Engineer: The target is MerR, of the DNA binding family, from Gammaproteobacteria.

Target sequence: MRIAELEQRTGVSRHTLRYYEKQGLLREVDRRGNNYRDYPEPAVARVAMVRQLKGLGFSLKEIREVLDALRDDRIDCAQGAALMAEKREAVERRMAELSEVRDLLAREQRKLEESAARSRGT

Starting minibinder sequence: GVAKIALSSARWVLALFSGQLSEKNIEEYERKASAIIADARRRERGMDEEEKSRLLDETMDNIVMTMYQLLLEQRAEDAATGKPPPQ

The two are predicted to dock like this:
Amino acid sequence: MRIAELEQRTGVSRHTLRYYEKQGLLREVDRRGNNYRDYPEPAVARVAMVRQLKGLGFSLKEIREVLDALRDDRIDCAQGAALMAEKREAVERRMAELSEVRDLLAREQRKLEESAARSRGT
Amino acid sequence: GVAKIALSSARWVLALFSGQLSEKNIEEYERKASAIIADARRRERGMDEEEKSRLLDETMDNIVMTMYQLLLEQRAEDAATGKPPPQ
């Protein structure tokens, strides 16, 4: 498939897909070694996997290193669990920060609602 | 070998996506991934390193494509029932 079809099927912009390719995250069947790349069907699934790992907080460099380590049999389930724990801890910290913001907003909302109620009594 | 790496990769792929699948579709992934790995185990015998490298790429692509196809099926099932996707 051409890059435009890959964009349509993955929902990832052509600019981003070319960046993934530059970072060594995609495989393609290079028919001519030119600007007209022909991507195999598995490229759709590869992009989906890259997007999932990005959503977990992995950088593209980290994703490349994980995929290379898997291919080279250099990562096991314990190392994978440690990587996931690190990303989980980062998410837990972010959730705590957002929870504090939510609580502040709730307090300020109540103050304004009380003020509005008093103003209506005028 | 190829089969060993493919098994580890299949487990990783499952861990990444299983929260988006029903139990039925997880079982289907495991069945299909097992067949892909068994095929790789049979085919890698007698291969040189270059041939094994190509077989590994093919095998890993098939595993990831299997997961992607089941994710699409899961989304279609959820849309038909009006339920949000799992997780």
């Amino acid at each position: 498939m051409r890059i435009a079809e890959l964009e349509q099927r993955t929902g990832v912009s052509r600019h981003t897909l070319r960046y993934y390719e530059k970072q060594g995250l995609l495989r393609e069947v290079d028919r001519r070694g030119n600007n007209y790349r022909d991507y195999p069907e598995p490229a759709v699934a590869r992009v989906a996997m890259v997007r999932q790992l990005k959503g977990l907080g992995f950088s593209l460099k980290e994703i490349r290193e994980v995929l290379d380590a898997l291919r080279d049999d250099r990562i096991d389930c314990a190392q994978g669990a440690a990587l996931m724990a690190e990303k989980r801890e980062a998410v837990e910290r972010r959730m705590a920060e957002l929870s504090e913001v939510r609580d502040l907003l709730a307090r300020e909302q109540r103050k304004l609602e009380e003020s509005a109620a008093r103003s209506r009594g005028t | 070998g190829v089969a060993k790496i493919a098994l580890s990769s299949a487990r990783w792929v499952l861990a990444l996506f299983s929260g988006q699948l029903s139990e039925k579709n997880i079982e289907e992934y495991e069945r299909k991934a097992s067949a892909i790995i068994a095929d790789a185990r049979r085919r890698e015998r007698g291969m040189d390193e270059e041939e094994k490298s190509r077989l590994l790429d093919e095998t890993m692509d098939n595993i990831v494509m299997t997961m992607y196809q089941l994710l699409l099926e899961q989304r279609a099932e959820d849309a038909a029932t009006g339920k949000p996707p799992p997780q």

All structures and binding effects here come from computed models of the complex and assessments of their interfaces, not from measurement.

The first substitution is Y68F. Tyr68, on binder helix 3, rests against the target's Val44, Ala45 and Ala48. What happens without its hydroxyl?

Analyst: Computed binding drops sharply from that of the starting design, and the binder can no longer be placed reliably. Phenylalanine keeps the ring, so the hydroxyl appears to matter, though these nonpolar contacts don't explain why.

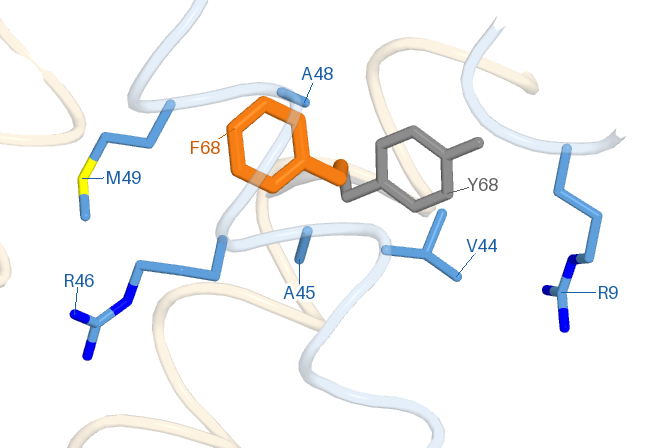
Y68F overlaid on the starting pose, with the old side chain in gray, the new one in orange and target residues, including Val44, Ala45 and Ala48, in blue. Only one of the repeated predictions is pictured each time, with dashes for its possible hydrogen bonds; a bond that most other predictions lack is treated as absent in the text.

Engineer: On binder helix 1, Phe17 lies against the target's Met49 and Gln52. How does F17V fare?

Analyst: It is predicted to bind far more weakly, with no dependable arrangement of the complex. Valine is still hydrophobic, but it probably cannot reach the surface the ring covers, and its branching suits a helix less well.

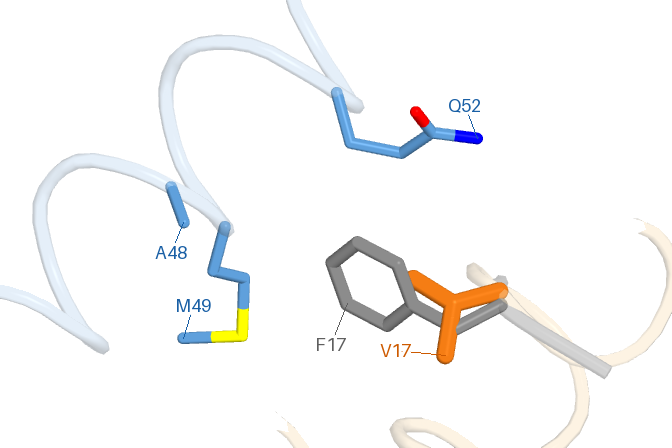
F17V overlaid on the starting pose, beside target Ala48, Met49 and Gln52.

Engineer: Asp57, on binder helix 3, touches target Arg27 and forms a salt bridge with target Arg71. What about D57N?

Analyst: That is predicted to destabilize the complex greatly, leaving its geometry uncertain. Asparagine is nearly the same size but neutral, which suggests that negative charge is what counts near these arginines.

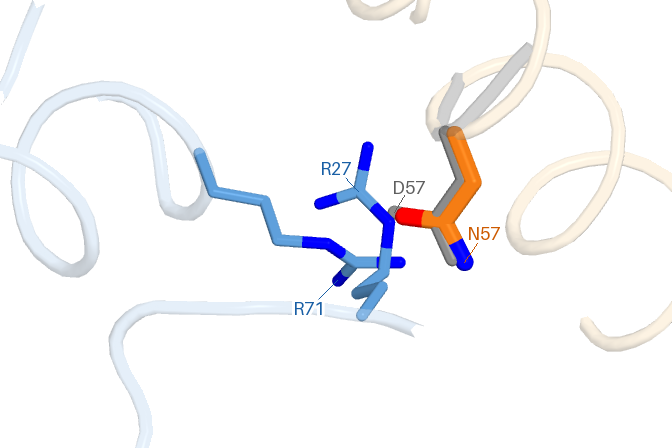
D57N overlaid on the starting pose, with target Arg27 and Arg71.

Engineer: Y68L returns to the binder tyrosine that covers target Val44, Ala45 and Ala48. What does leucine do there?

Analyst: It is predicted to be strongly deleterious, and no trustworthy pose emerges. Taken with Y68F, this implies that hydrophobicity alone cannot stand in for tyrosine.

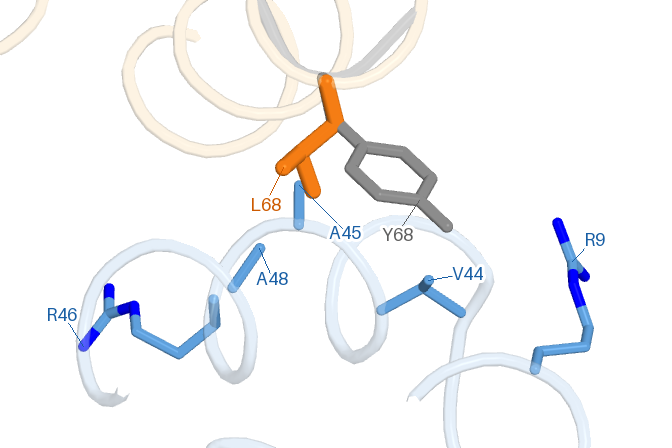
Y68L overlaid on the starting pose, near target Val44, Ala45 and Ala48.

Engineer: Leu56, on binder helix 3, leans on target Arg71. What follows from L56G?

Analyst: Computed binding falls steeply, and the new contacts are too uncertain to describe. Glycine removes a side chain that may support the arginine, and its flexibility could also loosen the helix.

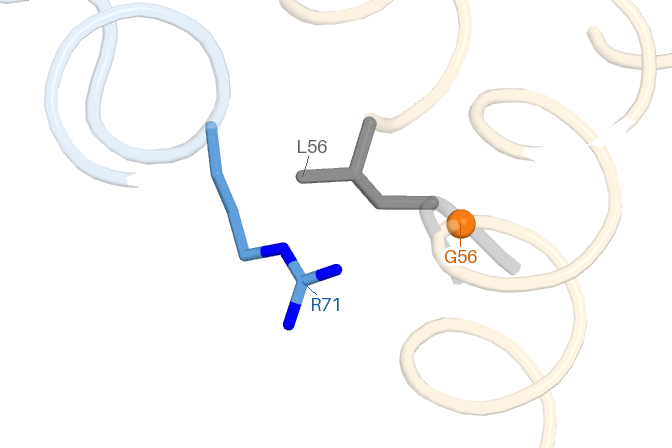
L56G beside target Arg71.

Engineer: Val64, also on binder helix 3, contacts the target's Ala45 and Met49. How does V64L compare?

Analyst: This design is predicted to bind much more tightly than the start. Leu64 keeps both contacts and also reaches target Arg46. The longer side chain probably fills the space against that target helix better, and leucine also favors a helical backbone more than valine does. The design becomes the current lead, and V64L is carried forward.

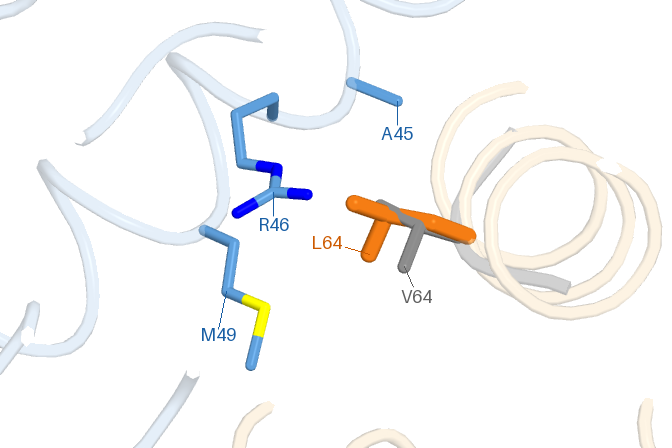
V64L with target Ala45, Arg46 and Met49.

Engineer: In the current lead, Asp61 on helix 3 makes a salt bridge to target Arg27 and touches target Pro42. What is the effect of D61Y?

Analyst: It is predicted to impair binding severely, and the binder has no well-defined placement. Losing the charge pair is a likely cause, and the bulky ring may be hard to accommodate too.

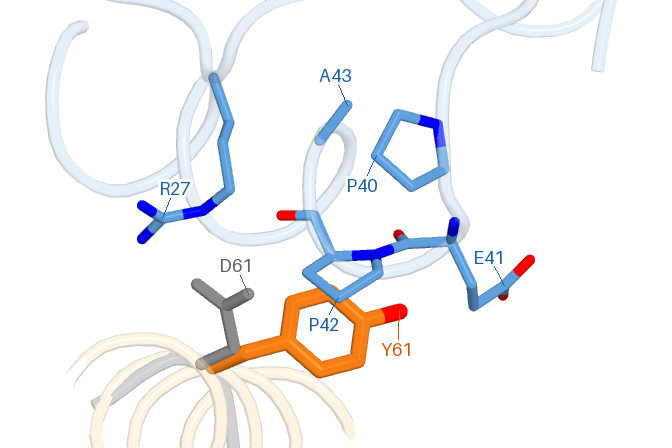
D61Y overlaid on the current lead's pose, near target Arg27, Glu41 and Pro42.

Engineer: A turn further along, binder Met65 meets the target's Glu41, Pro42 and Ala45. And M65Y?

Analyst: Computed binding goes down. Tyr65 still touches target Glu41 and Ala45 but loses Pro42. Elsewhere, binder Leu64 loses contact with target Ala45, while binder Asp61 gains a salt bridge to target Arg46. The rigid ring seems to disturb the local fit by more than the new charge pair makes up for.

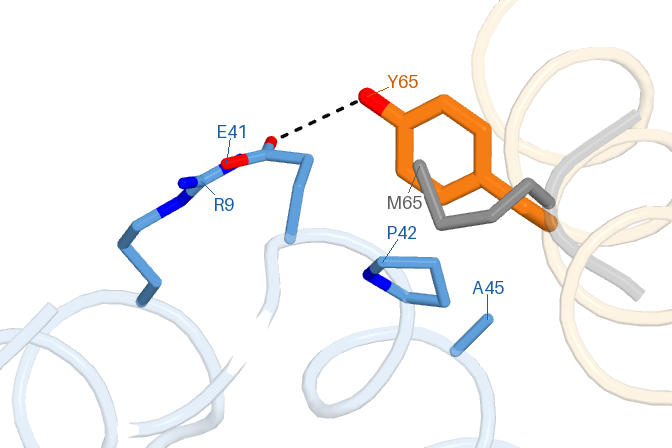
M65Y with target Arg9, Glu41, Pro42 and Ala45.

Engineer: Trp12, on binder helix 1, sits among the target's Val66, Leu70, Gly80 and Met84. What does W12Q give?

Analyst: A design predicted to bind far more weakly than the current lead, without a credible bound arrangement. That patch is largely nonpolar, and a smaller, polar glutamine presumably cannot cover it as the broad indole ring does.

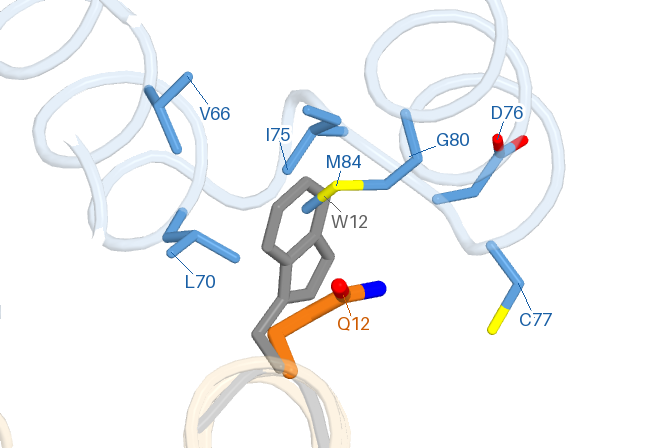
W12Q overlaid on the current lead's pose, among target residues including Val66, Leu70, Gly80 and Met84.

Engineer: Gln69, on binder helix 3, has no consistent contact with the target. How does Q69N come out?

Analyst: It is predicted to be neutral. Asn69 makes no lasting contact either, so shortening this amide side chain probably leaves the interface alone. The current lead keeps Gln69.

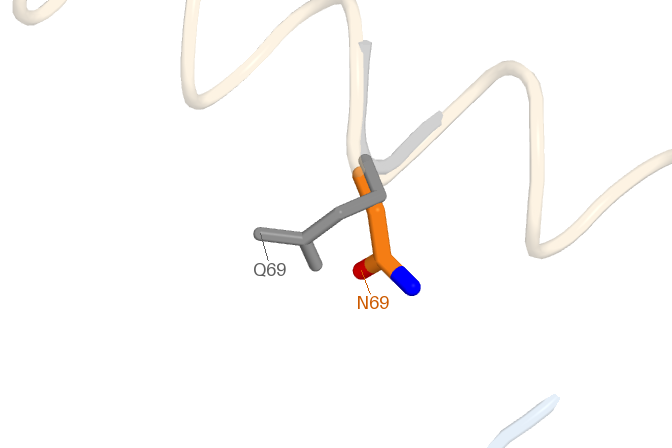
Q69N, with no target residue near enough to be shown.

Engineer: D61V replaces the binder aspartate that pairs with target Arg27 and lies against target Pro42. What happens with valine?

Analyst: It is predicted to destabilize the complex markedly, and the docking is unresolved. Since a small side chain and a large one both fare badly here, the missing carboxylate is a likelier explanation than bulk alone.

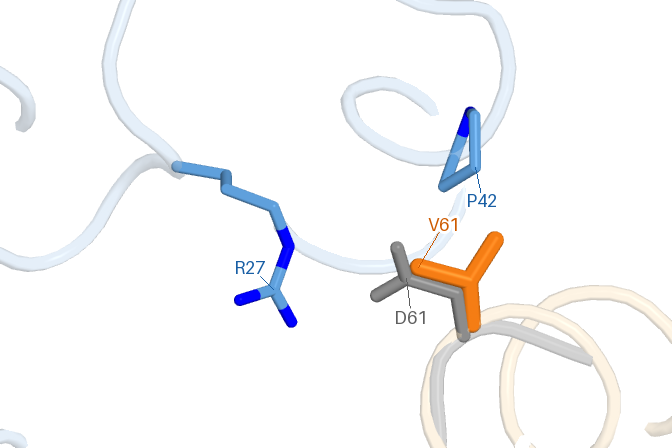
D61V overlaid on the current lead's pose, with target Arg27 and Pro42.

Engineer: What about M65R, at the binder methionine that touches target Glu41, Pro42 and Ala45?

Analyst: Computed binding goes down a long way, and no reliable pose shows whether the arginine pairs with target Glu41. Together with M65Y, this suggests that the site prefers a flexible, nonpolar side chain of moderate size.

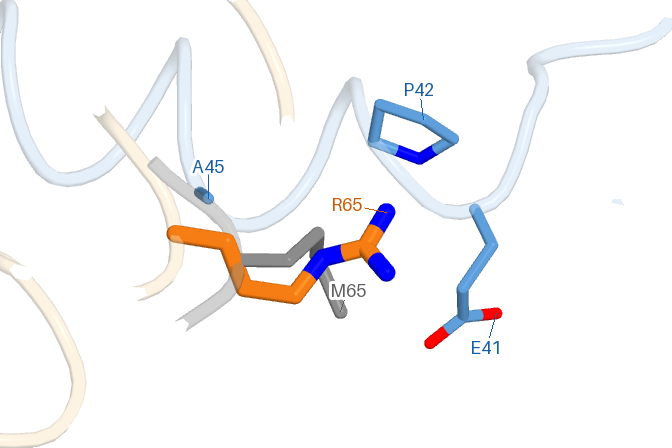
M65R beside target Glu41, Pro42 and Ala45.

Engineer: Binder Leu64 lies against the target's Ala45, Arg46 and Met49. How does L64K do?

Analyst: It is predicted to be highly deleterious, with the binder's position left in doubt. Lysine would bring a positive charge into mostly nonpolar packing next to target Arg46. The advantage of leucine over valine therefore seems to depend on hydrophobic bulk, and not simply on length.

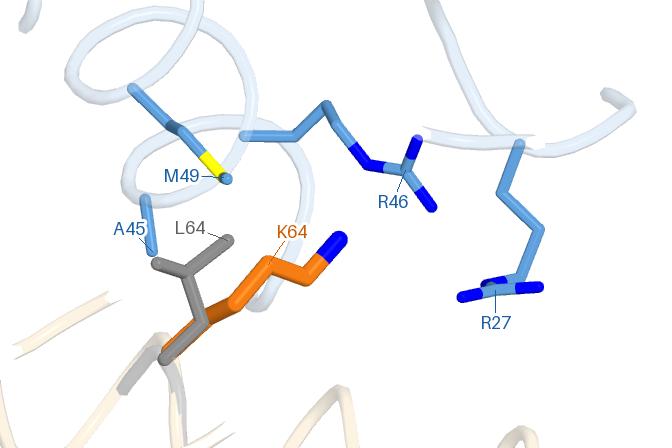
L64K overlaid on the current lead's pose, with target Ala45, Arg46 and Met49.

Engineer: Ser9, on binder helix 1, only grazes target Leu70. What does S9A change?

Analyst: The design is predicted to bind much more weakly, and the models give no convincing complex. So slight a contact doesn't explain so large an effect. The hydroxyl may have a local structural role, but that is conjecture.

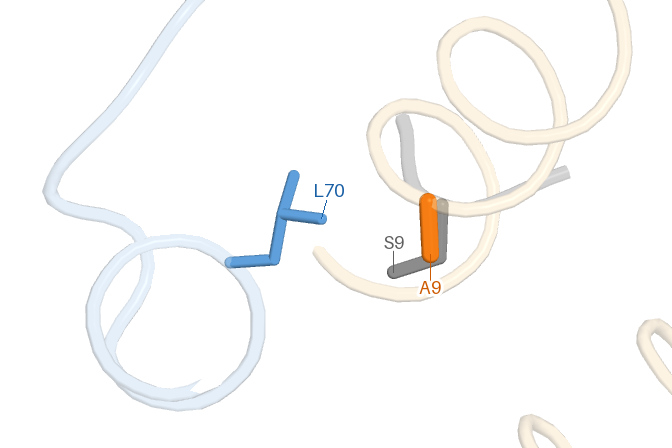
S9A next to target Leu70.

Engineer: Met60, on binder helix 3, makes marginal contact with target Arg71. What is the result of M60Q?

Analyst: It is predicted to impair binding greatly, and the bound geometry cannot be trusted. Again, the contact alone doesn't account for it. Methionine might provide nonpolar packing, at the interface or within the binder, that glutamine cannot.

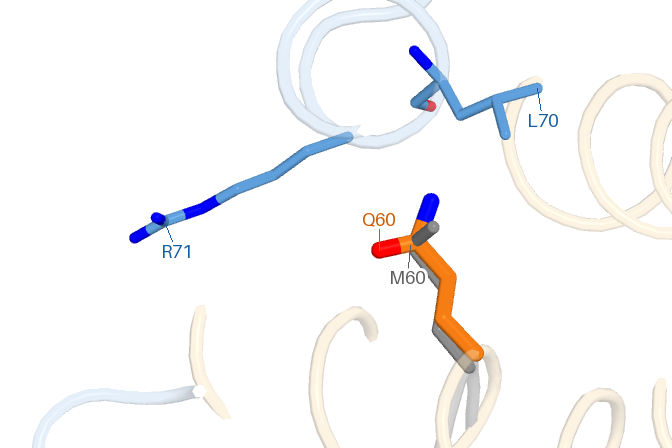
M60Q with target Leu70 and Arg71.

Engineer: Ser8, on binder helix 1, has no persistent partner on the target. How does S8T fare?

Analyst: It is predicted to improve binding, so this design becomes the current lead, keeping S8T alongside V64L. Thr8 now rests against Asp76 in a target loop. Binder Lys4 also gains packing against target Asp73, and binder Met65 against target Val44. The added methyl group plausibly closes a small gap, and the more distant changes may reflect a slight resettling of the binder.

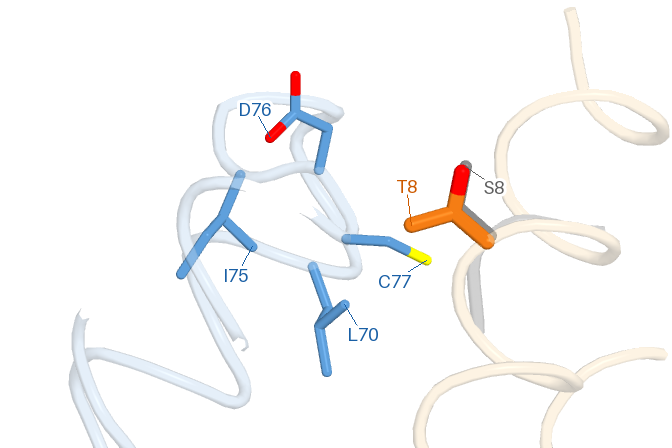
S8T with target Leu70, Ile75, Asp76 and Cys77.

Engineer: Which design ranks highest overall?

Analyst: The one with S8T+V64L. It is predicted to bind far more tightly than the start, and its interface is modelled with confidence.

Its sequence is: GVAKIALTSARWVLALFSGQLSEKNIEEYERKASAIIADARRRERGMDEEEKSRLLDETMDNILMTMYQLLLEQRAEDAATGKPPPQ

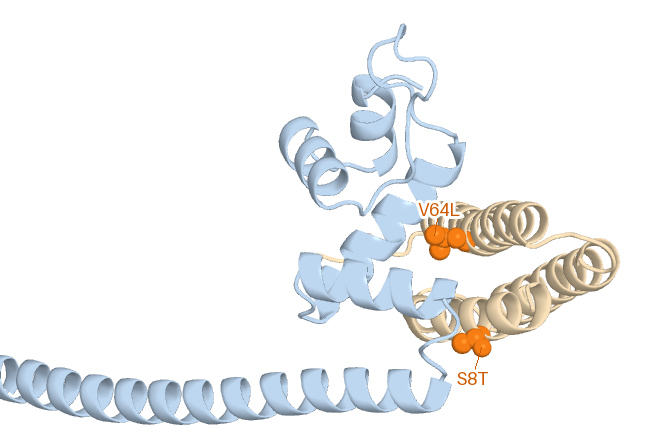
The whole final complex, with the target in pale blue, the binder in pale orange and the side chains changed by S8T+V64L as orange spheres.

Engineer: What does this target want from a binder?

Analyst: The predictions favor closely fitted nonpolar packing from two helices, with acidic side chains facing the target's arginines. On binder helix 1, that means a large aromatic, Trp12, over target Val66, Leu70, Ile75, Gly80 and Met84, and another, Phe17, against target Met49 and Gln52. Threonine is preferred to serine at binder position 8, beside target Asp76. Binder Lys4, Ile5, Arg11, Leu16 and Gln20 also make contacts, as does Ser53 on helix 3, but no substitution tests them.

On binder helix 3, the predictions favor negative charge at Asp57 and Asp61, which between them engage target Arg27 and Arg71, with hydrophobic Leu56 and Met60 of the binder lying against the latter arginine. The target helix around Ala45 is best matched by leucine at binder position 64, methionine at 65 and tyrosine, hydroxyl included, at 68.

They disfavor neutralizing either aspartate, shrinking the aromatics or Leu56, putting glutamine at binder position 60, placing positive charge at 64 or 65, and putting tyrosine at 65. They also favor keeping binder Ser9, which shows that a residue with little visible contact can still matter greatly to computed binding.